# Side-chain replacements in a nanobody against a CARD domain-containing protein

The target is a CARD domain-containing protein from Sinocyclocheilus: LKMAEIIVKNKLNLIKWLSSDHVILLQHVQVNQLIPTAQYRELMDMTGKDRVVIKLLDIILGKGENVCRDFLDLLKNDDVNELYPELRGWIKTVDTKDNALCTLIERPKLYSFIPYRHVKNRLKVHLVKLWLIFS

The starting nanobody, numbered sequentially rather than by an antibody scheme: QVQLVESGGGLVQAGGSLRLSCAASGILLNIHRMAWYRQDPGKQRALVARITSAGKTEYDDSVKGRFTISRDNAKNTVHLQMNSLKPEDTAVYYCNAEYRFRKAEYWGQGTQVTVSS

The predicted pose of the binder on its target:
């Protein structure tokens, strides 16, 4: 719940910061499979940029700690935070690294750096980060 | 499948212009860092121009003021407008797409630009 708490604590700021370009944010979210395609389509069909960001954050919070971490890590990507100058300063202060006490609840090898069925992974350190195979 | 296809290269006289295009399929260019690289025989590819997803541009000093990189997200294309061409600009030019979060990188096949005296 550590990552979810970071999002909740900063929710009003995240809504403000991310609403300036919610469409490109959603594309990053979709490409990284943080939410199912059906939810992505629902968000793309909504009106009101603040409402879209609010709903996105609520969906992410509902998906658990690993998705919350993945979302924060996505925001740490310079290609994302360049769009949001106020976010950029704050996100660099956020610690998303694995807790050693939580290694037993780490996602299995399949994630490594992606959820995800289109990327293969093994090693927990690069696990998530090894995209060499997804047959 | 991801494909980047360059076009617009060719032979042009010094002082002339060319417009290179890079069309993508299988990926959305709007979230990628896009770049043009050049390669001279026997050398490594060198950055010519880059444009971020936010639209920020970077140019090699030798082309500043003469070349302009741009993106057309609706057509999923990237362009390099090459003005005031010099014989030194002769090279194979490659389109490059990078999504740093996933350490993903894609290259096109290259297009020859030849600038005659």
């Amino acid at each position: 719940l550590k990552m979810a708490e970071i999002i909740v604590k900063n929710k009003l700021n995240l809504i403000k910061w991310l609403s300036s370009d919610h469409v490109i944010l959603l594309q990053h979210v979709q490409v990284n499979q943080l939410i199912p395609t059906a939810q992505y389509r629902e968000l793309m069909d909504m009106t009101g940029k603040d409402r879209v960001v609010i709903k996105l954050l609520d969906i992410i919070l509902g998906k658990g700690e690993n998705v919350c971490r993945d979302f924060l890590d996505l925001l740490k990507n310079d290609d994302v935070n360049e769009l949001y100058p106020e976010l950029r300063g704050w996100i660099k202060t956020v610690d998303t690294k694995d807790n050693a006490l939580c290694t037993l609840i780490e996602r299995p090898k399949l994630y490594s750096f992606i959820p995800y069925r289109h990327v293969k992974n093994r090693l927990k350190v690069h696990l998530v980060k090894l995209w060499l195979i997804f047959s | 499948q991801v494909q980047l296809v360059e076009s617009g290269g060719g032979l042009v006289q010094a002082g002339g212009s060319l417009r290179l295009s890079c069309a993508a399929s299988g990926i959305l260019l709007n979230i990628h860092r896009m770049a043009w690289y050049r390669q001279d025989p026997g050398k490594q590819r060198a950055l010519v121009a880059r444009i971020t997803s936010a639209g920020k541009t970077e140019y090699d000093d030798s082309v500043k003021g003469r070349f302009t990189i741009s993106r057309d997200n609706a057509k999923n294309t990237v362009h390099l407008q090459m003005n005031s061409l010099k014989p030194e600009d002769t090279a194979v030019y490659y389109c490059n797409a990078e999504y740093r979060f996933r350490k993903a990188e894609y290259w096109g096949q290259g297009t020859q630009v030849t600038v005659s005296s």

All structures and effects on binding described here are computed predictions, not laboratory measurements.

## 1. S53D

The first design alters binder S53, in CDR2, which forms a hydrogen bond to the backbone of target D79. S53D leaves the nanobody a weaker predicted binder, and the starting sequence remains the working design.

The variant has no reliable modelled pose, so its contacts cannot be described. A plausible cause is repulsion, since the replacement brings a negative charge toward target D79 and E82.

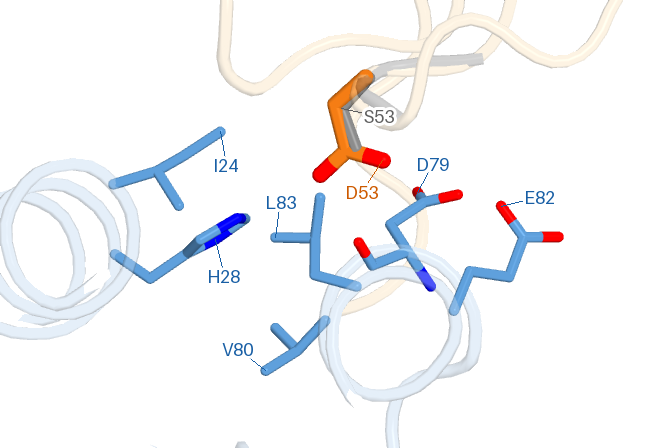
S53D is laid onto the earlier pose near target D79, E82 and L83, with the old side chain gray, the new one orange and target residues blue. The close-ups each come from a single predicted structure, whose polar contacts are dashed; some don't hold up in repeat predictions, and the text doesn't count them.

## 2. R102Y

Binder R102, in CDR3, lies against the helical target residue N32 and hydrogen-bonds to it. R102Y, applied to the working design, yields a far looser predicted binder and is not kept.

No dependable placement emerges for this design. Tyrosine can form hydrogen bonds, but its rigid ring probably cannot follow the flexible arginine chain along N32, and the positive charge is also lost.

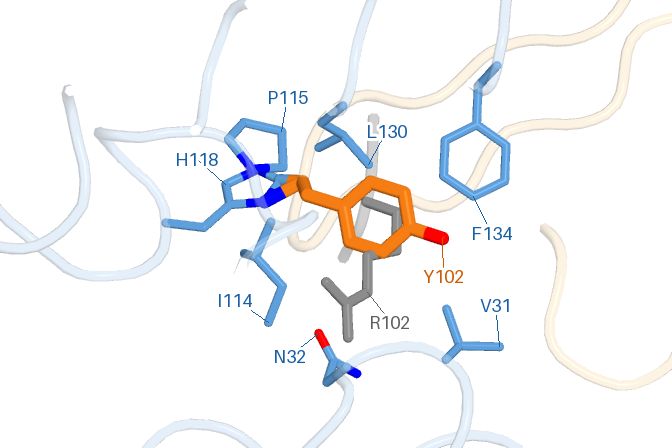
R102Y is shown with target V31, N32, I114 and P115.

## 3. R102F

This design puts phenylalanine in place of the same arginine, the CDR3 partner of target N32. The binder bearing R102F is predicted to engage the target much less tightly than the working design does, so R102 stays.

The pose is again uncertain. Rings with and without a hydroxyl both fare badly, which suggests that the site prefers a flexible, polar side chain to aromatic bulk.

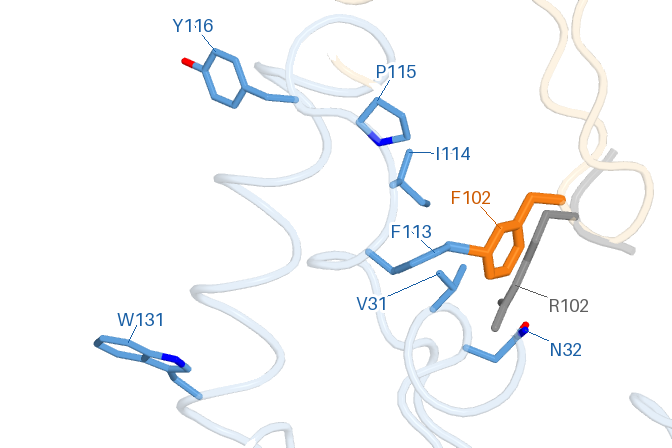
R102F is shown with target V31, N32, F113 and I114.

## 4. I31S

Binder I31, in CDR1, rests on a helical patch formed by target I24, H28 and V31. With I31S, predicted binding worsens sharply, and the replacement is discarded.

The complex cannot be modelled with confidence. Serine is small and polar, so it probably leaves uncovered the nonpolar surface that isoleucine buries.

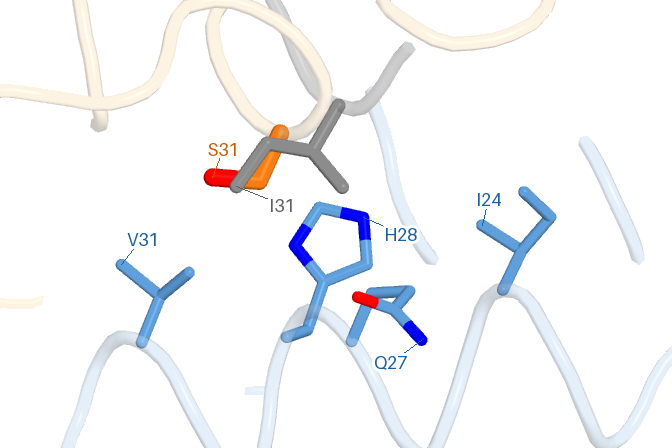
I31S is shown with target I24, Q27, H28 and V31.

## 5. L28P/F101L

Binder L28, in CDR1, has no consistent contact with the target, whereas F101, in CDR3, spreads over target N32, D73, L74 and N77. The pair L28P/F101L helps predicted binding, and this variant becomes the working design.

The binder shifts so that P28 meets target Q27, while L101 touches only L74 and N77. Binder N30 now lies against I24, and R100 forms a salt bridge with D79, although S53 loses its hydrogen bond to the D79 backbone. Proline may shape CDR1, or the smaller leucine may let CDR3 settle differently, but the gain cannot be assigned to either alone.

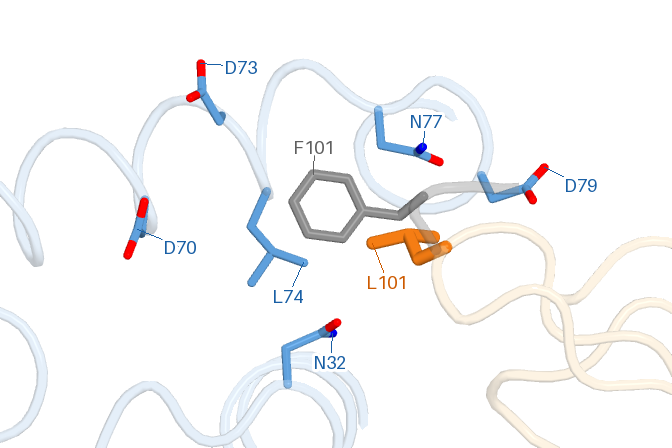
F101L is shown with target N32, D73, L74, N77 and D79.

## 6. R100H

In the working design, binder R100 reaches from CDR3 to pair its charge with target D79. With R100H installed, the nanobody is expected to prove a markedly inferior binder, so arginine is retained.

The pose moves, and H100 only grazes N77 and D79. Histidine is shorter than arginine and mostly uncharged at neutral pH, so the loss of the salt bridge is the likely cause. The hydrogen bond from binder S53 to the D79 backbone returns, but evidently does not compensate.

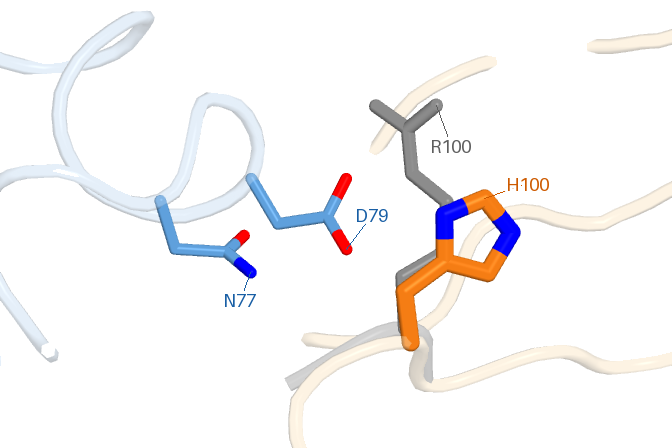
R100H is shown with target N77 and D79, the old binder laid onto the new pose.

## 7. N30P

Binder N30, in CDR1, sits against target I24 in the working design. N30P leaves the nanobody a stronger predicted binder and is carried forward.

P30 touches the same isoleucine, so no new partner explains the gain. Its nonpolar ring may suit I24 better than an amide does, and its restricted backbone may hold the loop in a favorable shape.

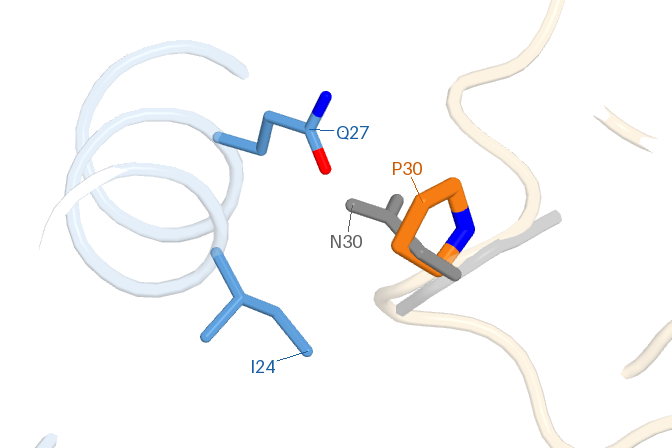
N30P is shown with target I24 and Q27.

## 8. P30S/K56Y

Binder P30 rests on target I24, while K56, in CDR2, only brushes target E82. P30S/K56Y yields a looser binder in the prediction, and neither replacement is kept.

In the shifted pose, Y56 lies against E82, but S30 makes only glancing contact with I24 and Q27. Loss of the proline may outweigh the new aromatic contact, although removing a positive charge near E82 could also contribute.

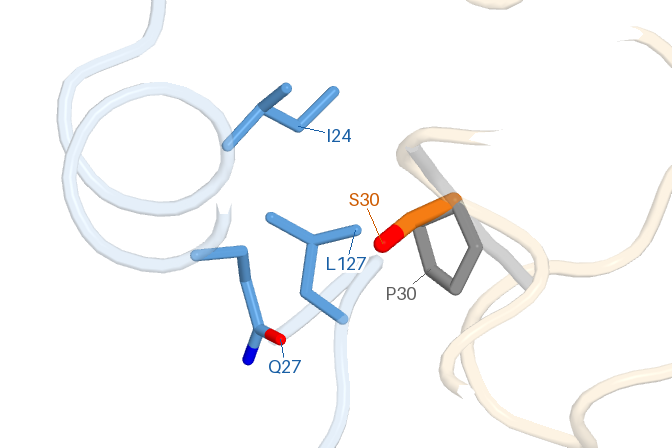
P30S is shown with target I24 and Q27, the old binder laid onto the new pose.

## 9. Y99F

Binder Y99, in CDR3, hydrogen-bonds to target H28 and N32 and leans on H28 and V31. The binder bearing Y99F is predicted to engage the target far less tightly than the working design does, and Y99 is retained.

No trustworthy pose is obtained. Because phenylalanine differs only in lacking the hydroxyl, the hydrogen bonds to H28 and N32 appear central to seating the nanobody on this helix.

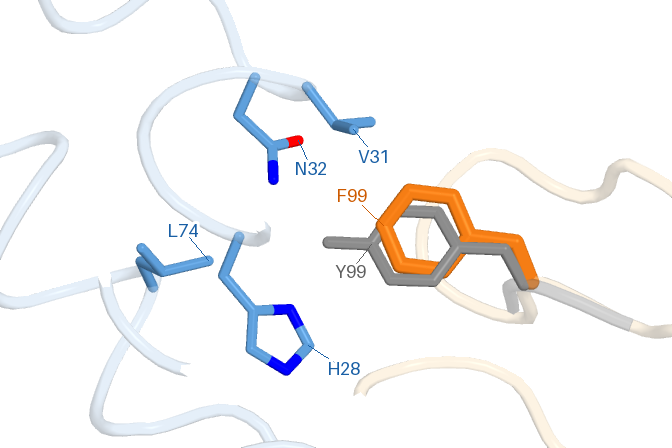
Y99F is laid onto the earlier pose beside target H28, V31, N32 and L74.

## 10. P30V

Valine now replaces binder P30, the CDR1 residue covering target I24. Computed binding worsens greatly with P30V, and the working design is unchanged.

V30 still touches I24, so the contacts do not explain the loss. Since valine is also small and nonpolar, the advantage of proline probably lies in its ring shape or backbone constraint rather than in hydrophobicity alone.

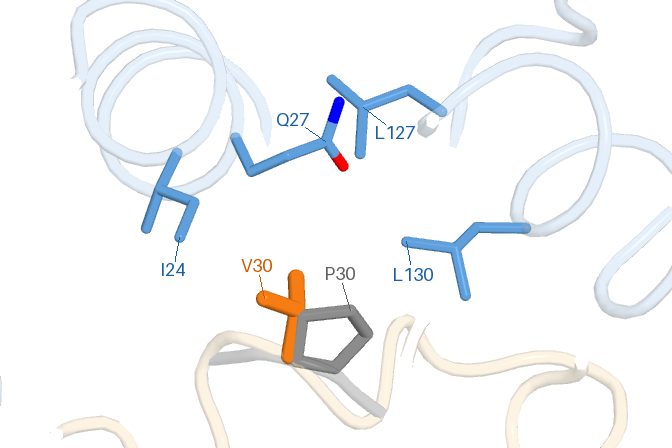
P30V is shown with target I24 and Q27, the old binder laid onto the new pose.

## 11. L101I

Binder L101 contacts target L74, in a helix, and N77, in a loop. L101I helps predicted binding and joins the working design.

I101 keeps only the contact with N77, so the improvement is not evident from the contacts. Isoleucine matches leucine in size but branches closer to the backbone, which may steady CDR3 between R100 and R102.

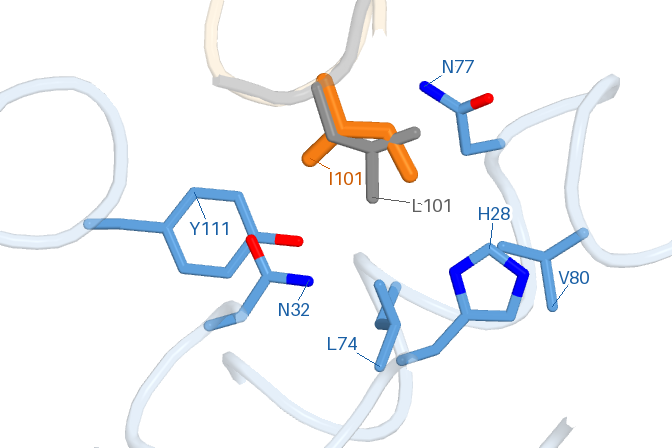
L101I is shown with target L74, N77 and V80, the old binder laid onto the new pose.

## 12. P28N

Binder P28 lies against target Q27. With P28N installed, the nanobody is expected to prove a roughly equivalent binder, and the working design keeps its proline.

N28 also meets Q27, and in the shifted pose binder I101 reaches L74. Position 28 therefore seems not to require proline, and a compact polar residue serves about as well beside the target glutamine.

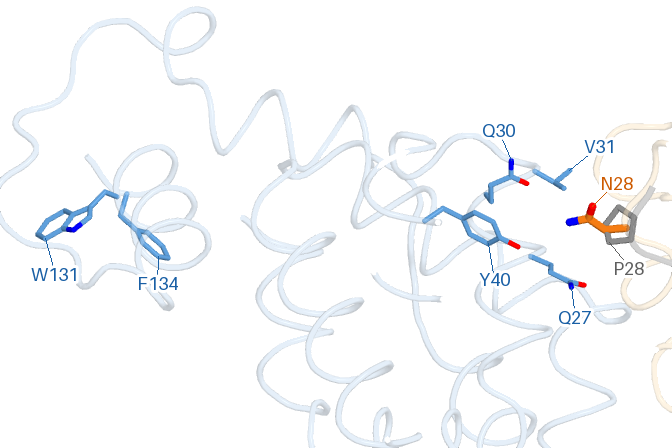
P28N is shown with target Q27, Q30 and V31.

## 13. P30R/S53P

Binder P30 covers target I24, and S53 now only skims I24, D79 and L83. P30R/S53P leaves the nanobody a weaker predicted binder and is set aside.

R30 forms a salt bridge with target D21 and lies along I24 and Q27. P53 and binder R33 rest on D79, and I101 reaches L74, but binder P28 and I31 both lose Q27. The new contacts may not repay this disturbance of CDR1, though the proline in CDR2 could also be responsible.

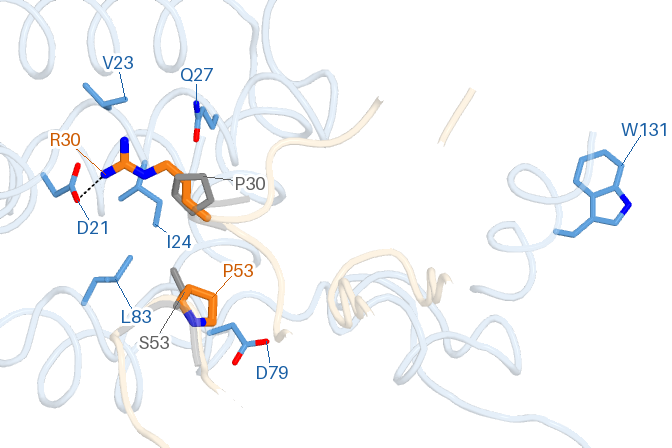
P30R/S53P is shown with target D21, I24, Q27, D79 and L83.

## 14. P28L/I101A

Binder P28 touches target Q27, and I101 touches target N77. P28L/I101A yields a much looser modelled binder, so both original residues stay.

L28 and A101 keep these partners, but the pose changes. Binder P30 loses I24, I31 loses Q27, and R100 trades its salt bridge with D79 for a backbone hydrogen bond. Alanine may be too small to support CDR3, or leucine may disturb CDR1, and this design cannot distinguish the two.

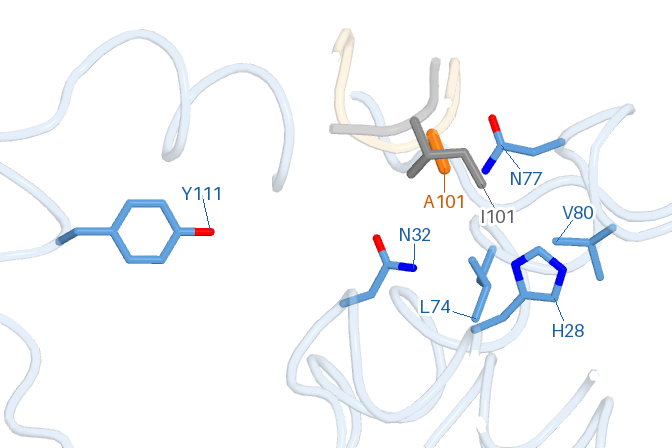
I101A is shown with target L74, N77 and V80.

## 15. P30R/I101F

This design replaces binder P30, which meets target I24, and I101, which meets target N77. The binder bearing P30R/I101F is predicted to engage the target far less tightly than the working design does, and it is not adopted.

As the pose shifts, R30 pairs with D21 while touching I24, and F101 extends over N32, D73, L74 and N77. Binder R33 meets D79 and R102 gains hydrogen bonds to N32, while P28 loses Q27. The contacts are richer and do not account for the decline. Loss of the proline, the bulk of phenylalanine, or both may compromise the fit of the loops.

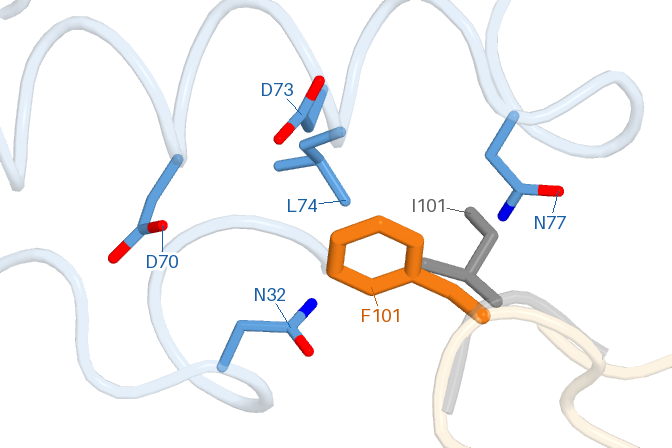
I101F is shown with target N32, D73, L74 and N77, the old binder laid onto the new pose.

## What the target wants from a binder

The best design is that of section 11, which differs from the start by L28P/N30P/F101I. It has a confidently modelled interface and is predicted to bind far better than the starting nanobody.

Its sequence is: QVQLVESGGGLVQAGGSLRLSCAASGIPLPIHRMAWYRQDPGKQRALVARITSAGKTEYDDSVKGRFTISRDNAKNTVHLQMNSLKPEDTAVYYCNAEYRIRKAEYWGQGTQVTVSS

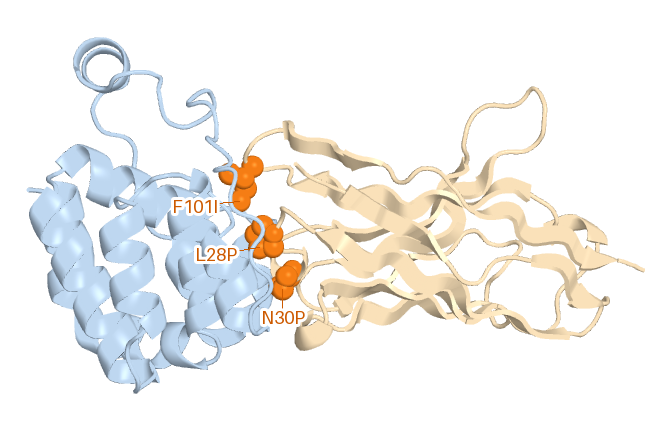
The final complex is shown with the target pale blue, the binder pale orange and the side chains that differ from the start as orange spheres.

The predictions favor a binder that covers the helical face from target I24 to N32 while reaching the acidic patch at D79 and E82. In CDR3, they favor tyrosine at 99, with its hydroxyl available to H28 and N32, and arginine at 100 to pair with D79. Isoleucine is preferred to leucine at 101, beside N77, and arginine to an aromatic residue at 102, against N32.

In CDR1, the predictions favor proline at 30, over I24, and a substantial nonpolar side chain at 31, over Q27, H28 and V31. Position 28 accepts proline or asparagine. In CDR2, T52 hydrogen-bonds to E82 and A54 rests on E82 and L83, although neither is tested by replacement.

The predictions disfavor an acid at binder position 53, serine at 31, valine at 30, histidine at 100, aromatic rings at 102 and removal of the Y99 hydroxyl. Arginine or serine at 30, and alanine or phenylalanine at 101, are also suspect, though the evidence against them comes only from paired replacements. Extra contacts, even a salt bridge to target D21, do not by themselves improve predicted binding.